# Designing a minibinder against a DUF3106 protein

Methionine, with its flexible, greasy side chain, is the signature residue of this site, recurring among arginines along the target's helices. The target is a DUF3106 domain-containing protein from Gallionellaceae, possibly a single domain of it.

Target sequence: MNTMMKTLLAAGLIASFNLSVQAAEIPSAGSPGIQEHMERMKNMTPEQRAMEREAMHRKMEKLSPEQRAEKRREMRAYMEKMTPEERAKRHEEMRREWDSMTPEQRAEKRSKMREHWEKMTPEERAEHQKEMHERYEKLPPDERAARRTEMRERFEKMTPEERKQFRKDMKDIMPGLMAPPAR

Starting binder: IDEDFLFELLLILLNSDDESDDEVTKKLKRKLKRRGYSEEESRQVISFLQILVYIGLESLFFDFFF

Structure prediction before any mutation:
Amino acid sequence: MNTMMKTLLAAGLIASFNLSVQAAEIPSAGSPGIQEHMERMKNMTPEQRAMEREAMHRKMEKLSPEQRAEKRREMRAYMEKMTPEERAKRHEEMRREWDSMTPEQRAEKRSKMREHWEKMTPEERAEHQKEMHERYEKLPPDERAARRTEMRERFEKMTPEERKQFRKDMKDIMPGLMAPPAR
Amino acid sequence: IDEDFLFELLLILLNSDDESDDEVTKKLKRKLKRRGYSEEESRQVISFLQILVYIGLESLFFDFFF
């Protein structure tokens, strides 16, 4: 689980009171670090992007929970400004980066992201899960279908060992997402 | 939840290109109810599977963390 997942949603709150006027006039007025990070990545090679993401990860680990929440809102605002076409292009770029990794590199990425997920508070996890599900519900049906098709194709290209690891990761993440209310 | 069953449910969701979300959800709910899961447990499992589709394997590691 990527550490930045829990901290990159901070931009959403900044836009909560119709700051869309501000966003239309100043694309990322409340989020120079996130916008700068994203702009740098557009012109990077896959290897350079991986280094930049790791650097951002380290910065986010040093933030308080409140600062991480602010960064998460910033990332959300950036993502919400994307057109469907821009989202599709970004998704394709990420798919290519993932495909360029060896199985060992992908396993290392999964391990680091599990660490990040485990460092999130239960409240951060619940809010993140709710937000992601709401984003899924906002996707047009044909875009949801396209994502299902792509994930199926990706899964079919995995090695047997990658499939085993994915199933274990899915089950390990599931308990955290489905943890019963305080017992 | 059993790992194999959870994975079976994911495959059902992924192979539903021609079905509406409502029809897929109904199918998943039937499978979960048949195994004895409550309505709330079923909702949580389905939400989790839908989140995986939204994030994608790659996006779990990249997109949401930009």

The binder has 66 residues, forming three helices and a loop-like tail. Each round edits the current lead, initially this starting design, and is compared with it. All structures and effects on binding come from computer prediction, not laboratory testing.

## Round 1

Is Leu14Lys + Val53Leu + Phe61Val worth synthesizing for tighter binding?

Prediction: No, it probably binds far worse.

In the lead, Leu14 in helix 1 lies against the target's Arg148, Met151 and Arg152, and Val53 in helix 3 against its Tyr136, Arg147 and Arg148. Phe61, in the tail, has no regular partner. The variant cannot be placed reliably, so explanations are tentative, but lysine may be repelled by the arginines.

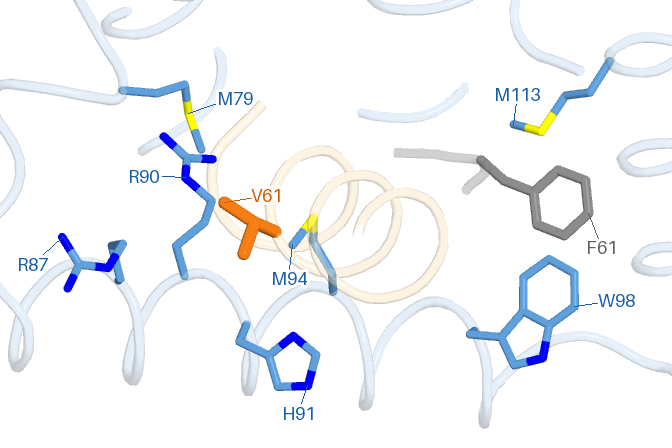
Phe61Val laid onto the earlier pose, old side chain gray and new orange, with target residues including His91, Met94 and Trp98 in blue. Here and below, any dashes link polar atoms that lie close in one sampled model; the text goes by what most predictions agree on, which may be fewer bonds.

## Round 2

Would Phe7Tyr + Leu13Asp + Leu14Arg + Tyr54Phe disrupt binding?

Prediction: Yes, severely.

No dependable pose emerges. In helix 1, Phe7 normally meets the target's Phe155, Arg167 and Met170, and Leu13 its Arg148. Tyr54 in helix 3 rests on the target's Arg135, Tyr136 and Leu139. Making helix 1's greasy face more polar, again with a positive charge at 14, is a plausible cause.

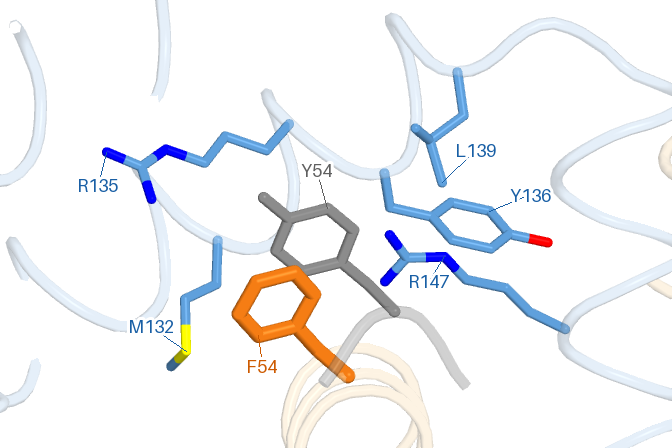
Tyr54Phe laid onto the earlier pose, near the target's Arg135, Tyr136, Leu139 and Arg147.

## Round 3

Would you expect Phe7Leu + Leu13Asn + Val53Leu to destabilise the complex?

Prediction: Yes, it is likely much less stable.

The model finds no convincing arrangement. Position 7 loses its ring, and position 13 turns polar beside the target's Arg148. Val53Leu has now appeared in two steep declines, which suggests little room near the target's Tyr136 and Arg147, though it is never tested alone.

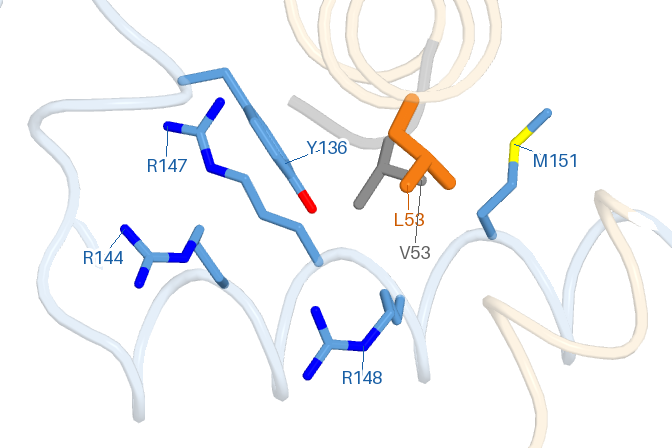
Val53Leu with the target's Tyr136, Arg147, Arg148 and Met151.

## Round 4

Does Leu13Asn + Asp21Thr + Gln50Arg + Asp63Gln improve on the current lead?

Prediction: No, binding declines.

The lead's Asp21, in helix 2, forms salt bridges with the target's Arg144 and Arg148. Gln50 in helix 3 hydrogen-bonds to the target's His133, and the tail's Asp63 touches its Met94. The variant's pose is uncertain, but removing two acids and adding an arginine probably suits this basic surface poorly.

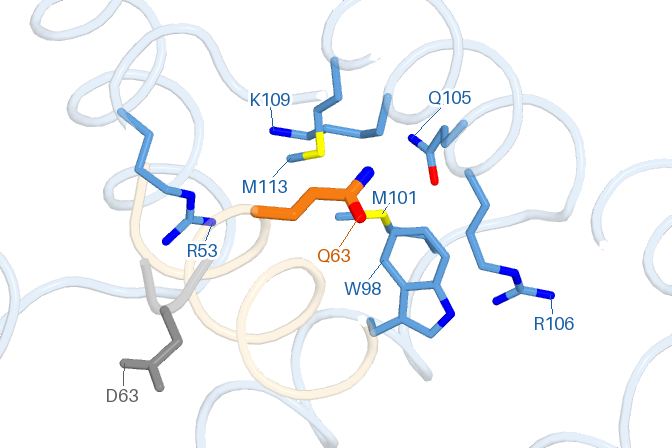
Asp63Gln laid onto the earlier pose, near the target's Arg53, Trp98 and Lys109.

## Round 5

Is Leu6Glu + Ile51Asp + Ile55Pro + Phe66Glu a worse binder than the current lead?

Prediction: Yes, far worse.

Every replaced side chain touches target methionine: Leu6 in helix 1 meets Met170 and Met174, Ile51 and Ile55 in helix 3 meet Met132, and the terminal Phe66 meets Met75 and Met94. No trustworthy pose remains. Acids are poor partners for methionine, and proline may distort the helix end.

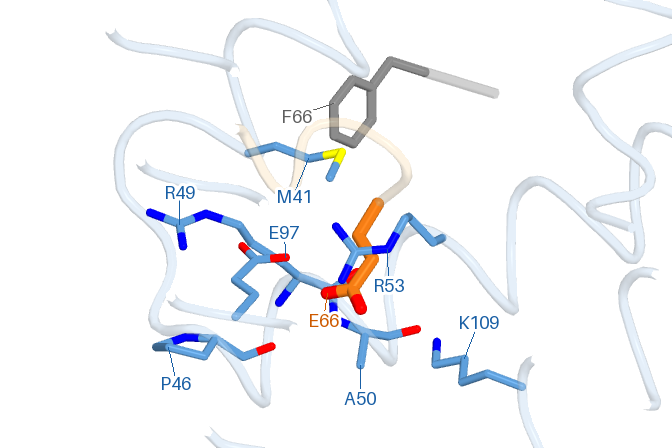
Phe66Glu laid onto the earlier pose, near the target's Arg49, Arg53 and Lys109.

## Round 6

If the goal is tighter binding, is Ser47Glu + Ile51Thr + Leu52Ile + Phe61Leu worth making?

Prediction: Probably not; binding looks about the same.

The pose shifts. Along helix 3, Glu47 still touches the target's His133, while Thr51 lets go of it but keeps Gln129 and Met132. Ile52 retains the target's Met170 and adds Met151. Leu61 only grazes the target's Met94. Small gains and losses may cancel, and the lead stays.

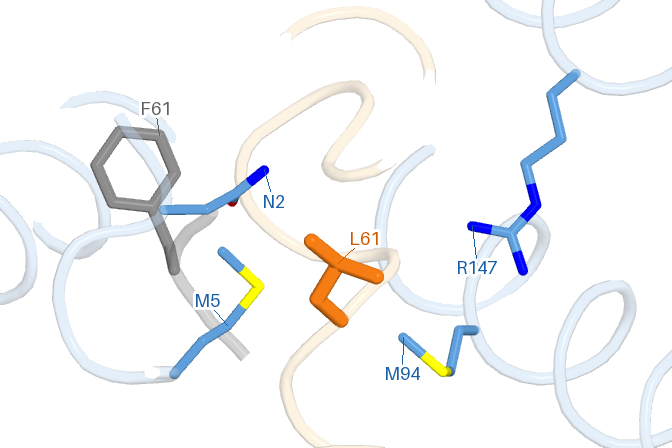
Phe61Leu, with the old binder laid onto the new pose, near the target's Met94 and Arg147.

## Round 7

Would Leu13Phe + Glu58Gly + Phe65Tyr disrupt binding?

Prediction: No, it enhances binding, and this variant becomes the current lead.

Phe13 keeps the contact with the target's Arg148, and an aromatic ring can pair well with arginine. In the tail, Gly58 gives up a salt bridge to the target's Arg154, while position 65 moves from the target's His116 to its His57. Glycine may let the tail resettle, but the whole pose shifts and no single edit can take the credit.

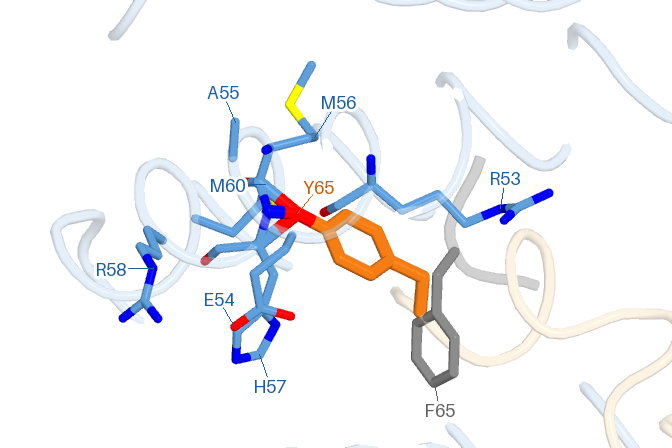
Phe65Tyr beside the target's Met56, His57 and Met60.

## Round 8

Should Phe7Ile + Leu14Val + Leu57Glu destabilise the complex?

Prediction: No, stability likely stays about the same, so the lead is kept.

Ile7 holds the target's Phe155 and Arg167 and adds Phe166 and Met170. Val14 keeps leucine's neighbours without its backbone hydrogen bond. In the tail, Glu57 leaves the target's Arg154 but stays against Trp98 and gains a salt bridge to Arg110, which may offset the cost of its charge.

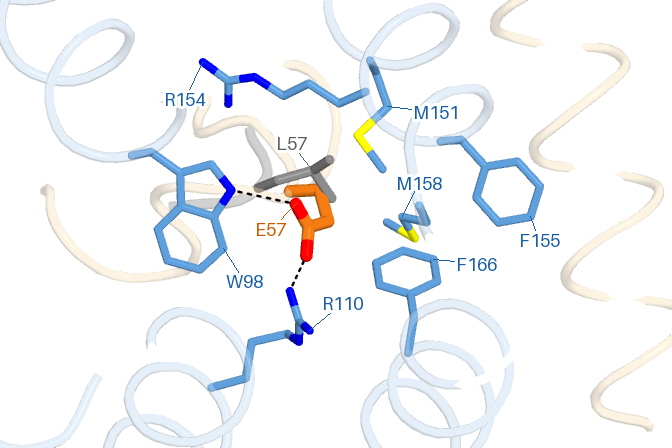
Leu57Glu among the target's Trp98, Arg110, Met151 and Phe166.

## Round 9

Compared with the current lead, does Ile1Ser + Leu10Gln + Ser47Ala + Leu52Asp bind better?

Prediction: No, binding falls sharply.

The complex can no longer be modelled with confidence. In the lead, Leu10 in helix 1 touches the target's Phe166 and Leu52 its Met170, a hydrophobic patch where polar replacements are probably costly. Ala47 also cannot make serine's hydrogen bond to the target's His133. Ile1 bonds to the target's Met178 through backbone, which serine could in principle preserve.

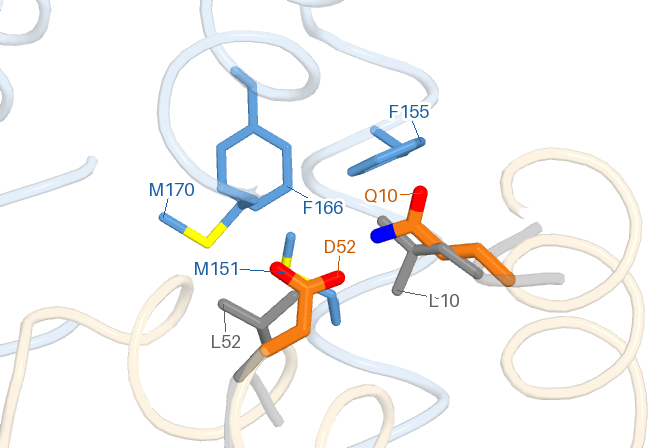
Leu10Gln and Leu52Asp by the target's Met151, Phe155, Phe166 and Met170.

## Round 10

Does Ile1Met + Phe7Val + Phe61Leu + Phe64Ile bind worse than the current lead?

Prediction: No, it is roughly equivalent, and the lead stands.

Met1 adds side-chain contact with the target's Met178, while Val7 keeps Arg167 but loses Phe155. In the tail, position 61 leaves the target's Met94, Trp98 and Lys109, and position 64 leaves Met113 and Trp117. These tail contacts may contribute little in this pose.

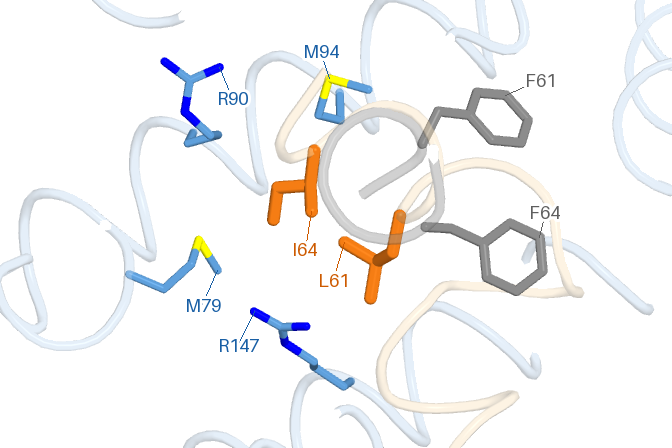
Phe64Ile and Phe61Leu, with the old binder laid onto the new pose, near the target's Met79, Arg90 and Met94.

## Round 11

Is Phe7Glu + Phe13Leu + Asp21Tyr + Phe48Asp worth synthesizing for tighter binding?

Prediction: No, it probably binds much more weakly.

The variant has no credible pose. Acids replace Phe7, beside the target's Phe155, and helix 3's Phe48, which lies on the target's Met170 and Met174. Tyr21 cannot form aspartate's salt bridges, and position 13 loses its ring. Charge is apparently added where the surface is greasy and removed where it is useful.

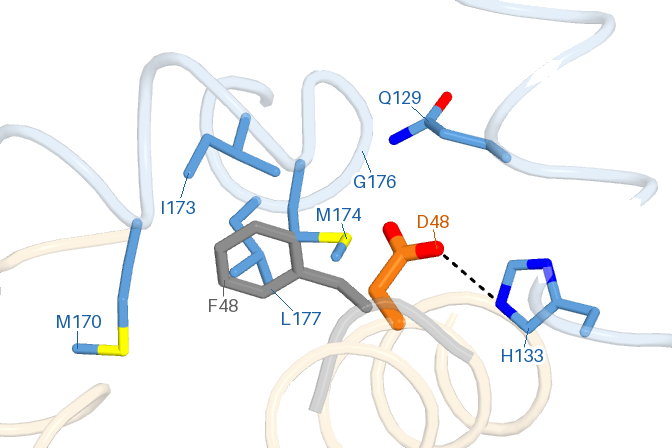
Phe48Asp facing the target's Met170, Ile173, Met174 and Leu177.

## Round 12

Would Leu10Phe + Glu19Leu + Leu60Pro + Phe64Ile disrupt binding?

Prediction: No, it greatly enhances binding, making this the current lead.

Where Leu10 reaches only the target's Phe166, Phe10 also meets Met151, Phe155 and Met170, apparently filling the patch better. Position 60, previously without a steady partner, settles as proline on the target's Phe166, Asp169 and Met170. Ile64 moves to the target's Met120 and His128, and Leu19, in a loop, keeps its backbone bond to Arg148. In the shifted pose, the binder's Gly56 and Gly58 gain backbone bonds to the target's Arg154 and Arg110. The gain belongs to the edits together.

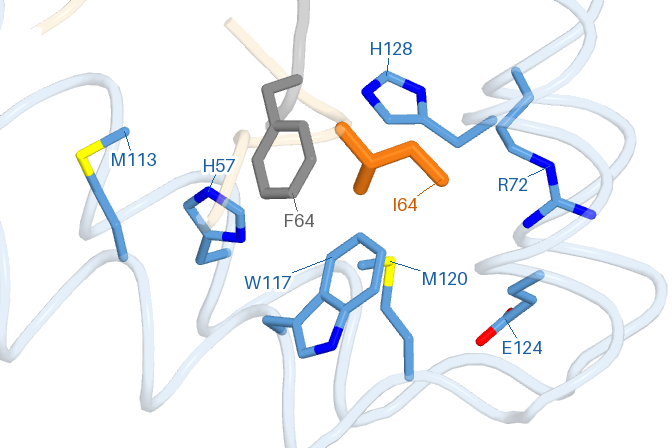
Phe64Ile among the target's Met113, Trp117, Met120 and His128.

## Round 13

Would you expect Leu14Val + Gln44Lys + Ser47Tyr + Phe66Gln to destabilise the complex?

Prediction: No, it is likely stabilised, and the variant takes over as current lead.

Val14 preserves leucine's contacts. In helix 3, Lys44 rests on the target's Met178, which glutamine only brushes. Tyr47 extends from the target's His133 to Gln129 and hydrogen-bonds to the Lys130 backbone. Gln66 trades fleeting contacts for packing on the target's Met94 and hydrogen bonds with Arg53 and Lys109. These new polar links may explain the gain.

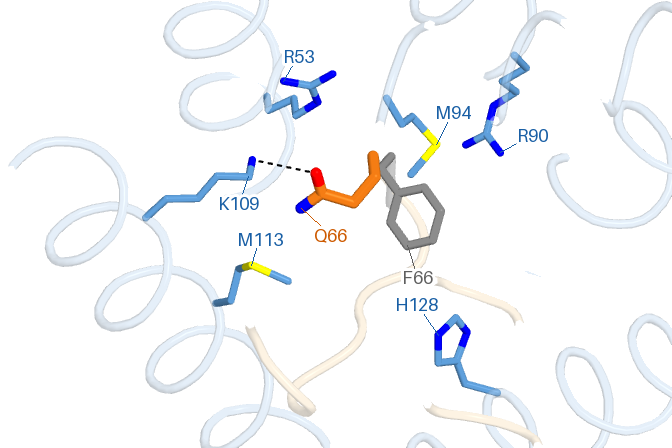
Phe66Gln with the target's Arg53, Met94 and Lys109.

## Round 14

Does Phe7Leu + Val24Ile + Ile51Ala + Leu57Thr improve binding over the current lead?

Prediction: No, binding declines.

Leu7 keeps its target partners and adds Met170, and Ile24 in helix 2 stays on the target's Arg148. Ala51 loses the target's Gln129, while Thr57 leaves Trp98 for His91, Arg147 and their neighbours. The pose shifts, and the binder's Ser16 and Leu19 lose their backbone bonds to the target's Arg148, which may outweigh the new contacts.

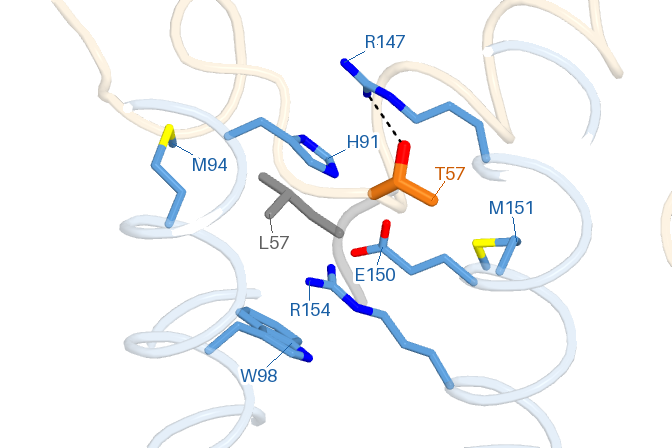
Leu57Thr near the target's His91, Trp98, Arg147 and Met151.

## Round 15

Is Phe7Tyr + Tyr54Asp + Phe61Ala + Asp63Leu worse at binding than the current lead?

Prediction: Yes, much worse.

Tyr7 keeps its contacts, but Asp54 exchanges broad packing on the target's Met132, Arg135, Tyr136 and Leu139 for a salt bridge with Arg147. Phe61, by now nestled against the target's Met113, Arg114, Trp117, Asp169 and Ile173, loses that seat as alanine. Leu63 drops a hydrogen bond to the target's His57. The pose shifts, and the salt bridge seems poor compensation for the missing rings.

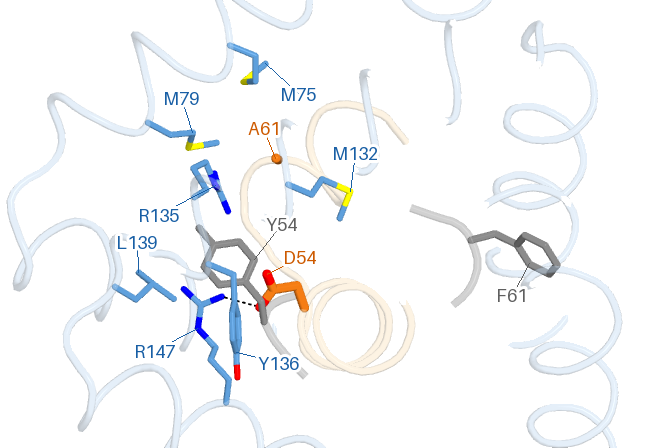
Tyr54Asp and Phe61Ala with target residues including Met132, Tyr136, Leu139 and Arg147.

## Round 16

For tighter binding, is Asp4Glu + Phe7Glu + Phe10Arg worth making?

Prediction: No, it probably binds far worse.

In helix 1, Glu4 loses aspartate's salt bridge to the target's Arg167, as does the unedited Glu3. Glu7 no longer reaches the target's Phe155. Arg10 touches the same residues as phenylalanine, but puts a charge among hydrophobic side chains. Keeping a contact need not mean keeping its benefit.

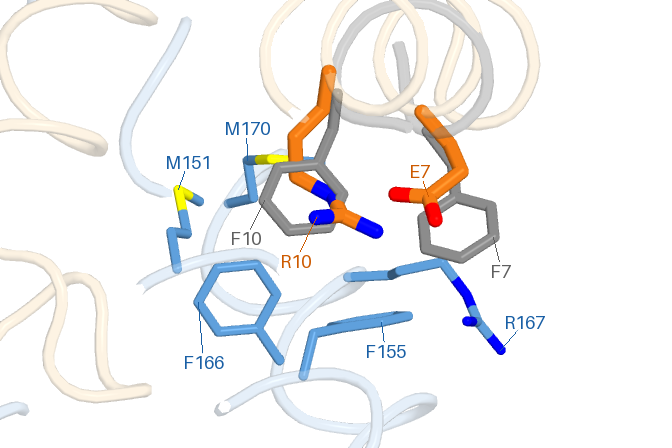
Phe10Arg and Phe7Glu against the target's Met151, Phe155, Phe166, Arg167 and Met170.

## Round 17

Would Asn15Arg + Phe48Val + Leu52Met + Phe61Asn disrupt binding?

Prediction: Yes, binding is weakened.

Val48 retains only the target's Met174, losing Met170, Ile173 and Leu177, and Asn61 has no lasting contact. Arg15, at the end of helix 1, stays beside the target's Arg152, now pairing like charges. Met52 adds the target's Met170, apparently too little to replace the aromatic packing.

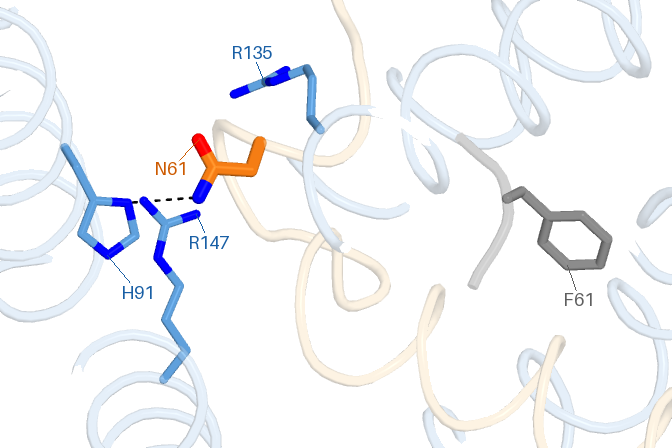
Phe61Asn, with the old binder laid onto the new pose, near the target's His91, Arg135 and Arg147.

## Round 18

Is Tyr54Leu + Leu57Thr + Phe61Leu likely to destabilise the complex?

Prediction: Yes, the complex is likely less stable.

Leu54 keeps its backbone bond but loses packing on the target's Arg135 and Arg147. Thr57 only skims the target's Trp98, and Leu61 holds just Met113 and Trp117. Leucine at 61 appears tolerated in rounds 6 and 10, so either the ring matters more in this pose or the other edits are responsible.

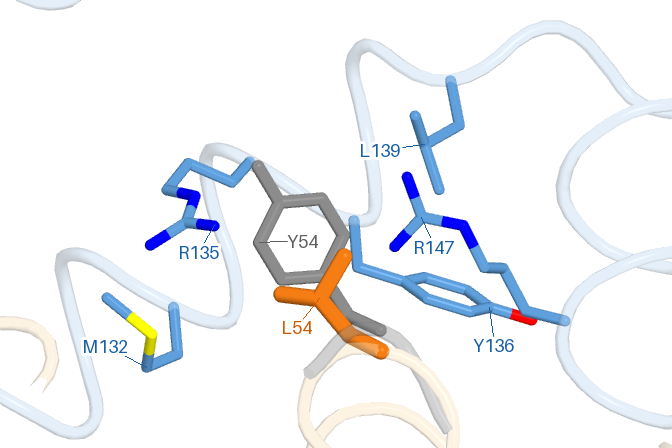
Tyr54Leu with the target's Met132, Arg135, Tyr136, Leu139 and Arg147.

## What this target wants

The best design is the round 13 variant, which carries the edits of rounds 7, 12 and 13. It is predicted to bind far better than the start, with a confidently modelled interface.

Final binder: IDEDFLFELFLIFVNSDDLSDDEVTKKLKRKLKRRGYSEEESRKVIYFLQILVYIGLGSPFFDIYQ

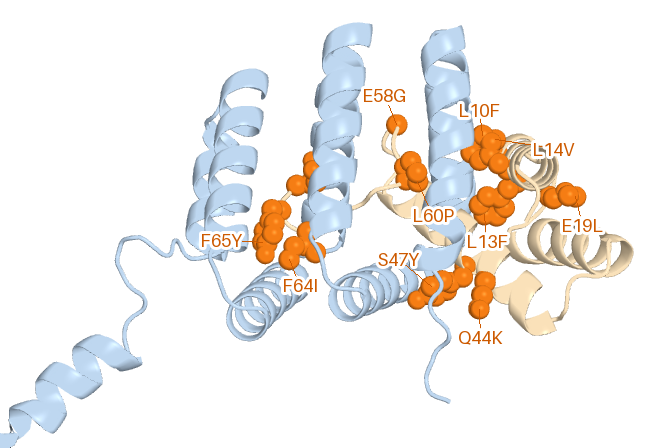
The final complex, target pale blue and binder pale orange, with side chains that differ from the start as orange spheres.

Because edits always come in groups, preferences at single positions are inferences. The predictions favor hydrophobic cover for the target's patch from Met151 to Leu177: phenylalanine at binder positions 10 and 48, leucine at 6 and 52, and proline at 60. Position 7 holds phenylalanine, though isoleucine and valine seem tolerated.

Around the target's arginines, they favor Glu3 and Asp4 facing Arg167, and Asp21 facing Arg144 and Arg148. A ring at binder position 13 and valine or leucine at 14 suit the target's Arg148 and Arg152. Along the target's Gln129 to Leu139, they favor the binder's Tyr47, Ile51, Val53 and Tyr54. In the tail, they favor Gly58 for backbone bonding, Phe61 against the target's Met113 and Trp117, and Gln66 as a polar end.

The predictions argue against charges at binder positions 7, 10, 48 and 52, positive residues at 14, loss of the acid at 21, and smaller side chains at 48 and 54. Although the target is rich in arginine, adding acid in place of hydrophobic packing is generally predicted to be a poor trade.